# Fitting an antibody Fv to a PqqD family protein

This site asks a binder to cover nonpolar side chains and pair with exposed backbone while accommodating the charges scattered among them. The target is a PqqD family protein from unclassified Acidobacteriota, and the site spans its strands, loops and neighbouring helices.

Target sequence: MSAPAPVFWQKNPALAWREIDGETIIISPNDSVMHELNDTGSFLWKNIDGRKSAAELAELLVENYEVTPDIALSDTQALLEEMASRKLLVTVPATLGVSP

Starting Fv: VH: QVQLVQSGAEVKKPGASVKVSCKASGYTFTDYKINWMRQAPGQGLEWMGWIDPEDGETTYADKFQGRVTFTLDTSISTAYMELSRLRSDDTAVYYCAREDSYDDDGSLALKIWGQGTLVTVSS VL: DVVMTQSPLSLPVTLGQPASISCRSSQSSRWMSTSRTTHWYLQKPGQSPQLLIYLGRIRFSGVPDRFSGSGSGTDFTLKISRVEAEDVGVYYCMQVIQDPRTFGQGTKLEIK

Computed backbone of the complex, before any changes:
């Protein structure tokens, strides 16, 4: 499989979330389930804004944690897929991701 | 003041259905989801699902899908659980409980429980 | 399904002594924690379950301060600093991470 075009990620707007002691608690009110992110997961969550690809988020990890770029990228991709499988994220269509 | 009062014990034969009621008082019924659990004699607690009185949306545990139905009568602040095609291993105490709202503290904890309804299924 | 595993399943305790109950979630993630997504309930003999500790750490209204909860990652602990006769019953942890919601097997606390 060839590499797909870059995908931007945003938080699912149906969620409520807050930070407690540096960790993020996310509530899905419609589903009545709760997710808790650890320190690193919370850092990435804060930076998911609909304007960053997995590669750009991984660069933030490299800048803020002691991690190599290839580990940061693979870890970030795994996190985004895990969050998406739990309905915490949605993807932004490529045409909407272009800033004027 | 806030309480959930359930209907009385029932004895049923295999193949029948049972409908347990859960009447709420002391709060705005439509603001909080109602969860249903059961507990077979000498066993642990088992979650069956919930119903949202605001819009009637339901979620059922896979084990009960197709046999359980949650309904409401909002005019009397009452939730119902109906379990069909009863088997002897459905003998249990059935509980309703109010799930905390995300608007309160976001805990999703079951802070208020009904007193339980014993359903006995025997030939 | 998320499995919640309690230990021990039977806990005989001398009055006035401490007690500790463990609960472990089968969910594992490098990014997620379950320490606050777990609640503790007590079912006293002949009664409905009642909430003791929610969000892993917070005592519910009316719960004495000898009860405390802690945890990190997938491991959680309920502690009673000094067991009293009224503490007898079955303790359950419960996860709210995903459907089906699941309880631990229960820990029966008895005075020996």
């Amino acid at each position: 499989m060839s590499a797909p075009a870059p995908v931007f990620w945003q938080k699912n707007p149906a969620l409520a979330w807050r930070e407690i002691d540096g960790e993020t608690i996310i509530i899905s009110p419609n589903d009545s389930v709760m997710h808790e992110l650890n320190d690193t997961g919370s850092f990435l969550w804060k930076n998911i804004d609909g304007r960053k690809s997995a590669a750009e988020l991984a660069e933030l990890l490299v800048e803020n944690y002691e991690v190599t770029p290839d580990i940061a990228l693979s870890d970030t991709q795994a996190l985004l897929e895990e969050m998406a499988s739990r309905k915490l994220l949605v993807t932004v269509p490529a045409t909407l991701g272009v800033s004027p | 003041q806030v309480q959930l009062v359930q209907s009385g014990a029932e004895v049923k034969k295999p193949g029948a259905s049972v409908k347990v009621s859960c009447k709420a008082s002391g709060y705005t019924f439509t603001d909080y989801k109602i969860n249903w659990m059961r507990q077979a004699p000498g066993q642990g607690l088992e979650w069956m699902g919930w119903i949202d009185p605001e819009d009637g949306e339901t979620t059922y545990a896979d084990k009960f899908q197709g046999r359980v139905t949650f309904t409401l009568d909002t005019s009397i602040s009452t939730a119902y659980m109906e379990l069909s095609r009863l088997r002897s291993d459905d003998t249990a105490v059935y509980y309703c409980a109010r799930e905390d709202s995300y608007d309160d503290d976001g805990s999703l904890a079951l802070k208020i429980w009904g007193q339980g309804t014993l359903v006995t299924v025997s030939s | 399904d998320v499995v919640m595993t309690q230990s021990p399943l039977s806990l005989p305790v001398t009055l006035g002594q401490p007690a500790s109950i463990s609960c472990r979630s089968s969910q594992s993630s490098r990014w997620m924690s379950t320490s606050r997504t777990t609640h503790w309930y007590l079912q006293k003999p002949g009664q409905s379950p009642q909430l003791l500790i929610y969000l892993g750490r917070i005592r519910f209204s009316g719960v004495p301060d000898r009860f405390s909860g802690s945890g990190s990652g997938t491991d959680f602990t309920l502690k009673i600093s000094r067991v009293e006769a009224e503490d007898v019953g079955v303790y359950y942890c419960m996860q709210v991470i995903q459907d089906p919601r699941t309880f631990g097997q229960g820990t029966k606390l008895e005075i020996k």

All structures and outcomes here are computed, not measured. Numbering runs sequentially along each chain, without an antibody scheme. Binder residues are labelled heavy-chain or light-chain, and unlabelled residues are the target's. Each variant is built on the template, meaning the best design so far.

## Tyrosine in place of light-chain Ser29

Introduced into the starting template, tyrosine in place of light-chain Ser29 produces a large loss in predicted binding. This CDR-L1 serine hydrogen-bonds to Glu82 on a target helix. The ring may be too bulky here, but the variant cannot be placed reliably on the target, so that remains a guess.

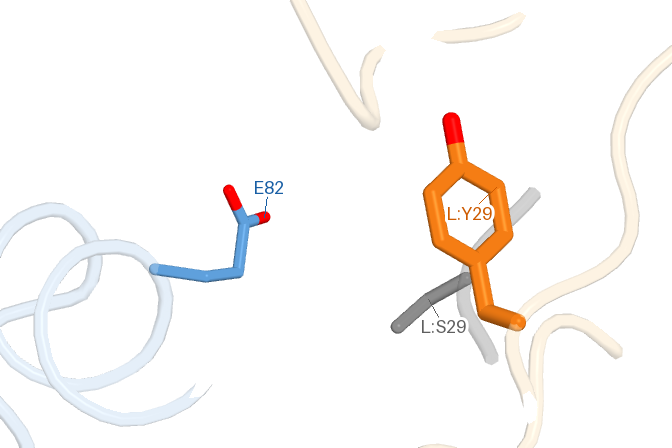
Tyrosine (orange) in place of light-chain Ser29 (gray), with target Glu82 (blue). Each close-up shows one of several predicted models, with close polar atoms joined by dashes; some don't hold up in repeat predictions, and the text doesn't count them.

## Leucine in place of light-chain Met32, alanine in place of light-chain Ser35

Computed against the template, light-chain Leu32 with Ala35 is strongly negative for binding. The original methionine rests against Leu37 and Arg86, while the serine hydrogen-bonds to Glu36 through both backbone and side chain. Losing the hydroxyl could matter, as could leucine's branching, but no dependable complex emerges and neither mutation is isolated.

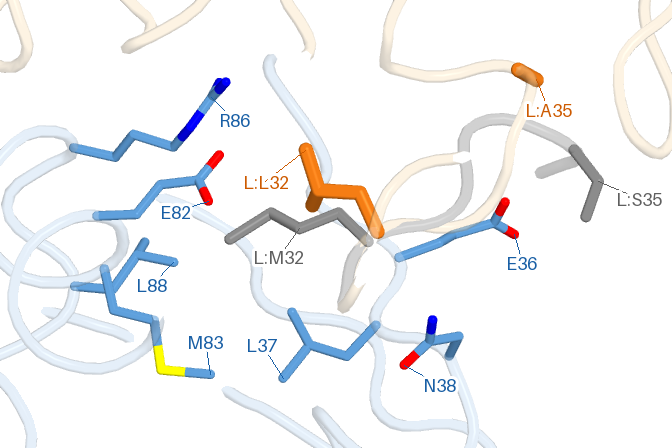
Light-chain Leu32 and Ala35 replacing methionine and serine, with target Glu36, Leu37 and Arg86.

## Phenylalanine in place of heavy-chain Gly106

With phenylalanine in place of heavy-chain Gly106, the target is predicted to be bound far better than by the template. The CDR-H3 glycine only grazes Ile27 and Met34, whereas the ring lies across Ala16, Trp17, Arg18, Ile25 and Ile27. Heavy-chain Leu108 also gains contact with Ile27. Burying this strand surface probably explains the gain, and the variant becomes the template.

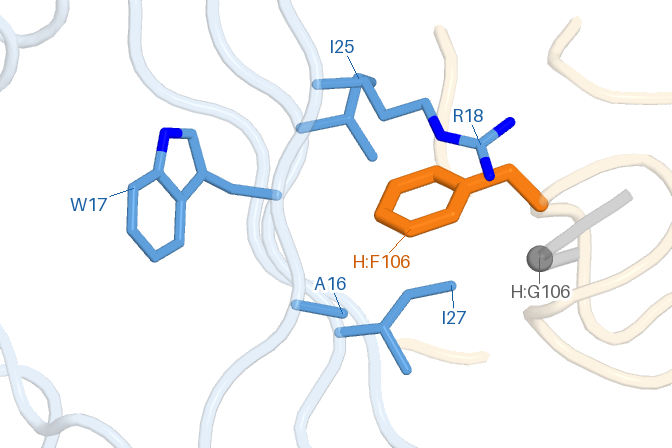
Phenylalanine in place of heavy-chain Gly106, with target Ala16, Trp17, Arg18, Ile25 and Ile27.

## Tryptophan in place of light-chain Asp99

The predicted affinity of the light-chain Trp99 variant comes out about even with the template, which stays. The CDR-L3 aspartate hardly reaches Val33. Tryptophan covers Asp31, Ser32 and Val33 and hydrogen-bonds to the Asp31 backbone. However, heavy-chain Trp50 and light-chain Arg101 lose packing on that same stretch, so the changes may cancel.

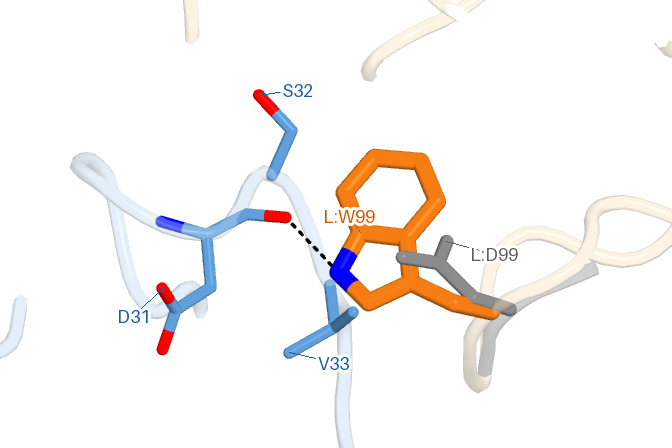
Tryptophan in place of light-chain Asp99, with target Asp31, Ser32 and Val33.

## Leucine in place of heavy-chain Phe106

Leucine in place of heavy-chain Phe106 produces a large loss in modelled binding. It retains Trp17, Arg18 and Ile27 but gives up Ala16 and Ile25, suggesting that this patch needs a broad, flat side chain. Elsewhere, heavy-chain Asp105 gains a backbone hydrogen bond to Arg18, and light-chain Arg36 loses its salt bridge to Glu36.

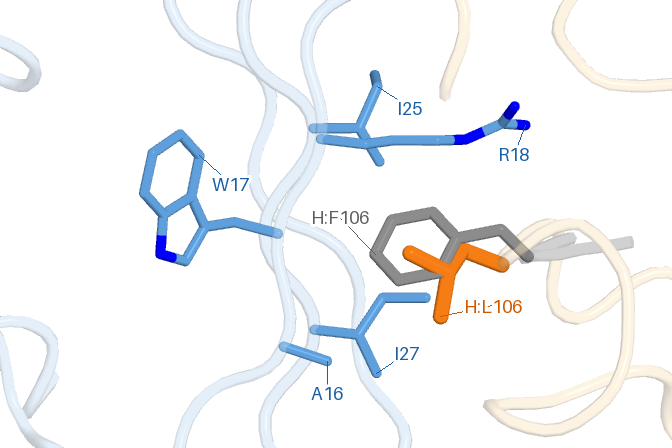
Leucine in place of heavy-chain Phe106, with target Ala16, Trp17, Arg18, Ile25 and Ile27.

## Lysine in place of light-chain Met32

Compared with the template, lysine in place of light-chain Met32 computes as negative for binding. Methionine's packing against Leu37 and Arg86 gives way to a positive charge near that arginine, where repulsion is likely. Light-chain Ser29 also loses its hydrogen bond to Glu82.

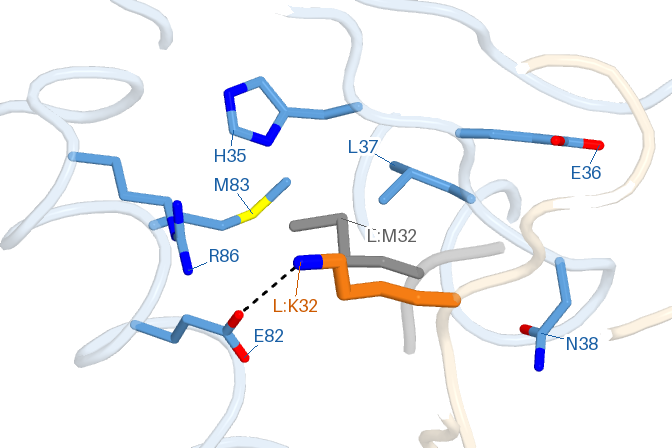
Lysine in place of light-chain Met32, with target Leu37, Glu82 and Arg86.

## Threonine in place of heavy-chain Phe106, leucine in place of light-chain Arg36

Following mutation to heavy-chain Thr106 and light-chain Leu36, the target is expected to be bound far worse. Threonine makes no lasting contact where the ring lay. Leucine touches Ile20, Ile25 and Glu36 but forfeits arginine's salt bridges to Asp21, Glu23 and Glu36, although light-chain Arg57 picks up Asp21. Judging by the earlier variants, losing the ring could alone account for much of the drop.

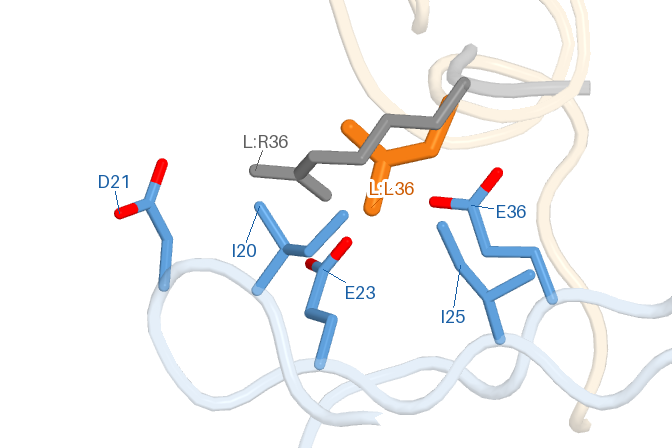
Leucine in place of light-chain Arg36, with target Ile20, Asp21, Glu23, Ile25 and Glu36.

## Leucine in place of heavy-chain Trp50

Set against the template, the heavy-chain Leu50 variant comes out behind in predicted affinity. The CDR-H2 tryptophan leans on Asp31 and Ser32, while leucine only brushes Ser32, and light-chain Arg101 loses its packing there too. The smaller side chain seems to lack the necessary reach.

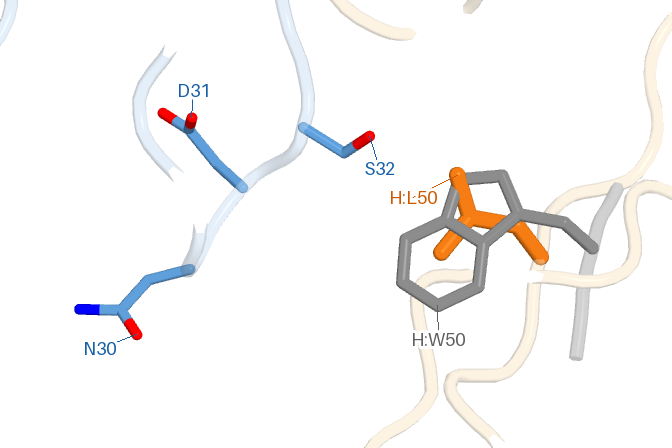
Leucine in place of heavy-chain Trp50, with target Asn30, Asp31 and Ser32.

## Methionine in place of heavy-chain Phe106

Introduced into the template, methionine in place of heavy-chain Phe106 produces a large predicted loss in binding. It reaches Ala16, Trp17, Arg18 and Ile27 but, like leucine, misses Ile25. Heavy-chain Asp105 again gains a backbone bond to Arg18. A flexible nonpolar chain is apparently a poor substitute for a rigid aromatic face.

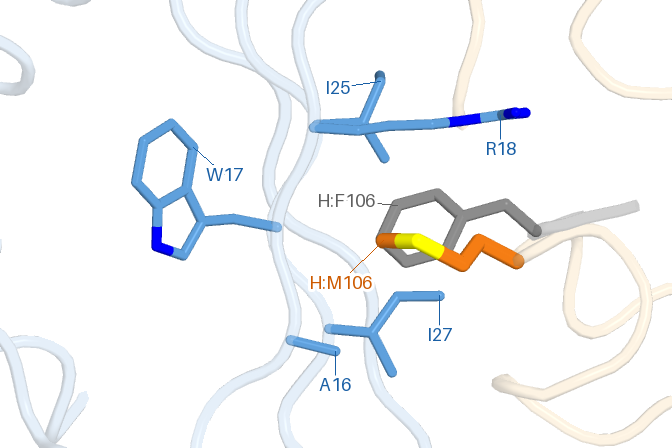
Methionine in place of heavy-chain Phe106, with target Ala16, Trp17, Arg18, Ile25 and Ile27.

## Glycine in place of heavy-chain Ser107

The computed outcome of glycine in place of heavy-chain Ser107 is negative for binding. Both residues only skim Ile27 and Met34, so the contacts do not explain it. Glycine might loosen the loop that positions the adjacent phenylalanine.

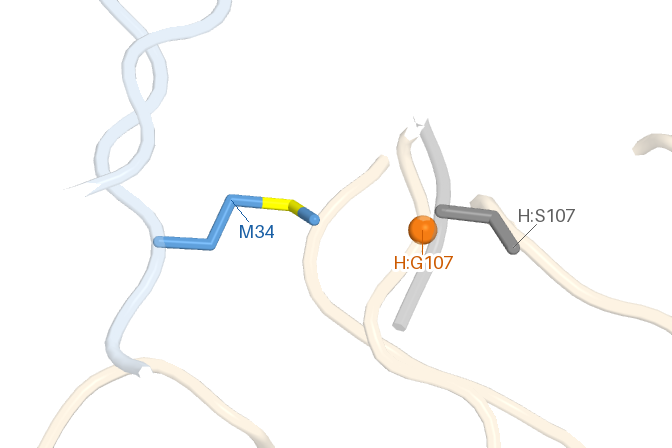
Glycine in place of heavy-chain Ser107, with target Met34.

## Asparagine in place of light-chain Ser33, glutamine in place of light-chain Asp99

With light-chain Asn33 and Gln99, the target is predicted to be bound better than by the template. Asparagine keeps serine's backbone pairing and packing with Glu36, adding a hydrogen bond to Glu23 and contact with Asn38. Glutamine replaces a scarcely engaged negative charge and hydrogen-bonds to the Asp31 backbone. Either could be responsible, and both enter the template.

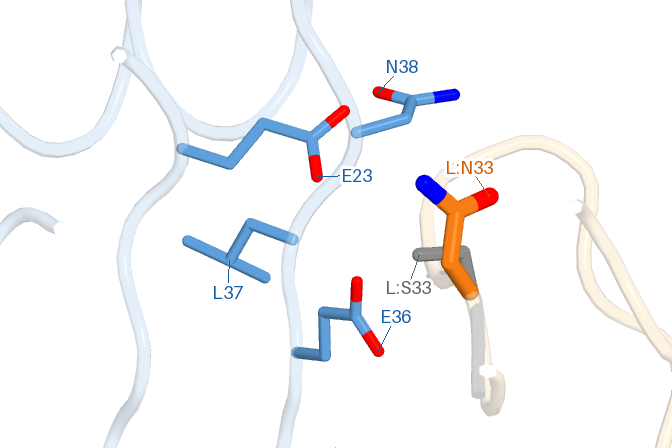
Asparagine in place of light-chain Ser33, with target Glu23, Glu36 and Asn38.

## Tyrosine in place of light-chain Arg36

The modelled affinity of the light-chain Tyr36 variant comes out roughly even, and the template keeps arginine. Tyrosine gives up the salt bridges to Asp21, Glu23 and Glu36, but hydrogen-bonds to Asp21, lies against Ile20, Ile25 and Glu36, and preserves the backbone bond to Glu36. Packing plus a neutral hydrogen bond can apparently stand in for the charge.

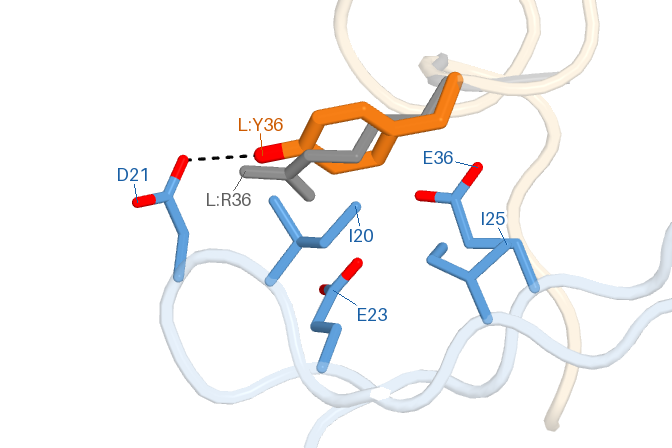
Tyrosine in place of light-chain Arg36, with target Ile20, Asp21, Glu23, Ile25 and Glu36.

## Threonine in place of heavy-chain Leu108, leucine in place of light-chain Arg36

Introduced together, heavy-chain Thr108 and light-chain Leu36 produce a loss in predicted binding. The template's CDR-H3 leucine spans Ile27, Ser32, Val33 and Met34, of which threonine keeps only Ser32. The light-chain mutation again removes arginine's salt bridges, with light-chain Arg57 taking up Asp21. Both lost packing and lost charge pairing may contribute.

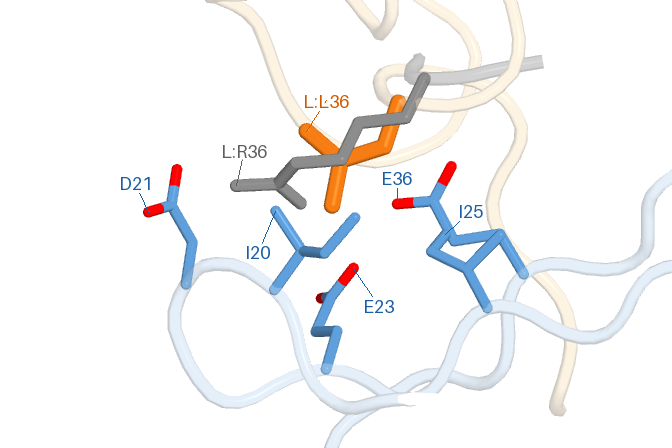
Leucine in place of light-chain Arg36, with target Ile20, Asp21, Glu23, Ile25 and Glu36.

## Serine in place of heavy-chain Leu108, valine in place of light-chain Ile97

Computed against the template, heavy-chain Ser108 with light-chain Val97 is negative for binding. Serine reduces leucine's packing to glancing contact with Ser32 and Met34, and light-chain Arg101 loses its bond to the Ser32 backbone. The isoleucine and its replacement valine both sit at the fringe of the interface, so the missing leucine is the likelier cause, though it is not tested alone.

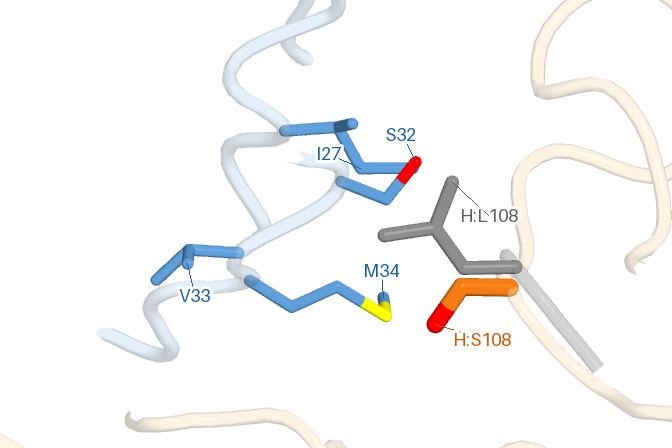
Serine in place of heavy-chain Leu108, with target Ile27, Ser32, Val33 and Met34.

## Tyrosine in place of light-chain Trp31, histidine in place of light-chain Thr37

Following mutation to light-chain Tyr31 and His37, the target is expected to be bound far worse. Tyrosine keeps tryptophan's backbone pairing with Asn38 and contact with Leu79, but loses Asp75. Histidine retains threonine's contacts with Met34 and His35, adding Glu36 and a bond to the Met34 backbone. Meanwhile, heavy-chain Trp50 loses Asp31 and Ser32. Poorer helix coverage or crowding by histidine could be responsible, and this pair cannot distinguish them.

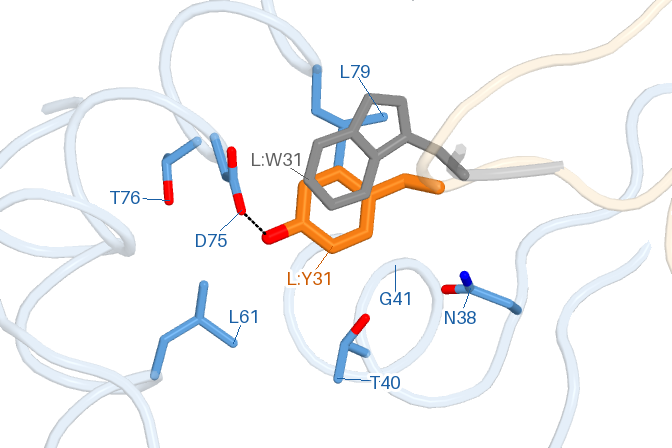
Tyrosine in place of light-chain Trp31, with target Asn38, Thr40, Asp75 and Leu79.

## Phenylalanine in place of light-chain Met32, leucine in place of light-chain Val96

The predicted affinity of the variant with light-chain Phe32 and Leu96 comes out ahead, and it becomes the template. Phenylalanine extends methionine's contacts with Leu37 and Arg86 to His35, Glu82, Met83 and Leu88, between strand and helix. Leucine keeps valine's backbone pairing with Met34 but not its packing, and light-chain Asn33 loses its bond to Glu23. The ring's wider coverage is a plausible explanation, although neither mutation is isolated.

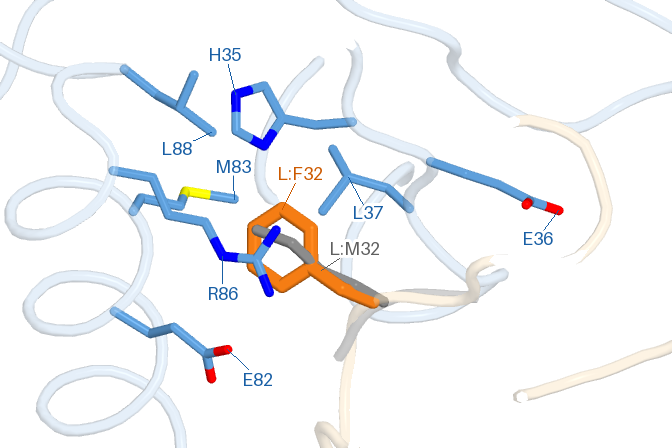
Phenylalanine in place of light-chain Met32, with target His35, Leu37, Glu82, Met83, Arg86 and Leu88.

## Tryptophan in place of light-chain Leu96

Tryptophan in place of light-chain Leu96 produces essentially no net change in predicted binding, so the template stays. The backbone bond to Met34 persists. The indole gains packing against that methionine while heavy-chain Leu108 loses it, which may amount to an even trade.

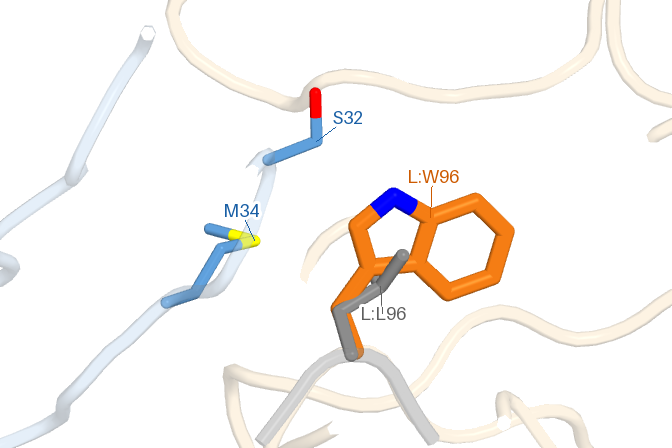
Tryptophan in place of light-chain Leu96, with target Ser32 and Met34.

## The resulting design and what this target wants

The best design carries heavy-chain Phe106 with light-chain Phe32, Asn33, Leu96 and Gln99. It is predicted to bind far better than the start, and its interface is modelled with confidence.

Final Fv: VH: QVQLVQSGAEVKKPGASVKVSCKASGYTFTDYKINWMRQAPGQGLEWMGWIDPEDGETTYADKFQGRVTFTLDTSISTAYMELSRLRSDDTAVYYCAREDSYDDDFSLALKIWGQGTLVTVSS VL: DVVMTQSPLSLPVTLGQPASISCRSSQSSRWFNTSRTTHWYLQKPGQSPQLLIYLGRIRFSGVPDRFSGSGSGTDFTLKISRVEAEDVGVYYCMQLIQQPRTFGQGTKLEIK

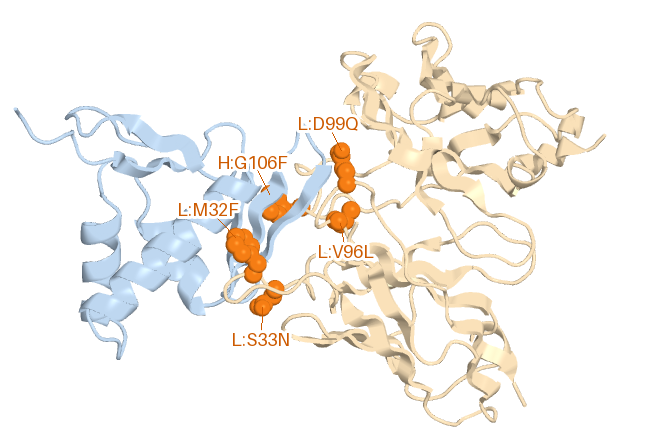
The whole final complex, with the target pale blue, the binder pale orange and side chains that differ from the start as orange spheres.

The predictions most clearly favor phenylalanine at heavy-chain 106, covering the strand surface around Trp17, Ile25 and Ile27. Glycine, leucine and methionine all fall far short. Nearby, they favor heavy-chain Trp50 over leucine, heavy-chain Ser107 over glycine and, on paired evidence only, nonpolar heavy-chain Leu108 over small polar residues. Heavy-chain Lys33, Glu99 and Tyr102 hold the region around Pro29 and Ser32 but remain untested.

Along the helix, the favored arrangement is a small hydrogen-bonding residue at light-chain 29, followed by light-chain Trp31 and Phe32, although support for both rings comes from paired mutations. The changes to avoid are tyrosine at light-chain 29 and a positive charge at light-chain 32, beside target Arg86.

Backbone hydrogen bonds from light-chain 31, 33 and 96 fasten the binder to target Asn38, Glu36 and Met34, respectively. Light-chain 36 accepts arginine or tyrosine, each combining packing with a polar group for the acidic patch. Neutral amides at light-chain 33 and 99 are favored as a pair. Tryptophan at light-chain 96 or 99 brings no predicted gain, perhaps because it takes over surface that the binder already covers.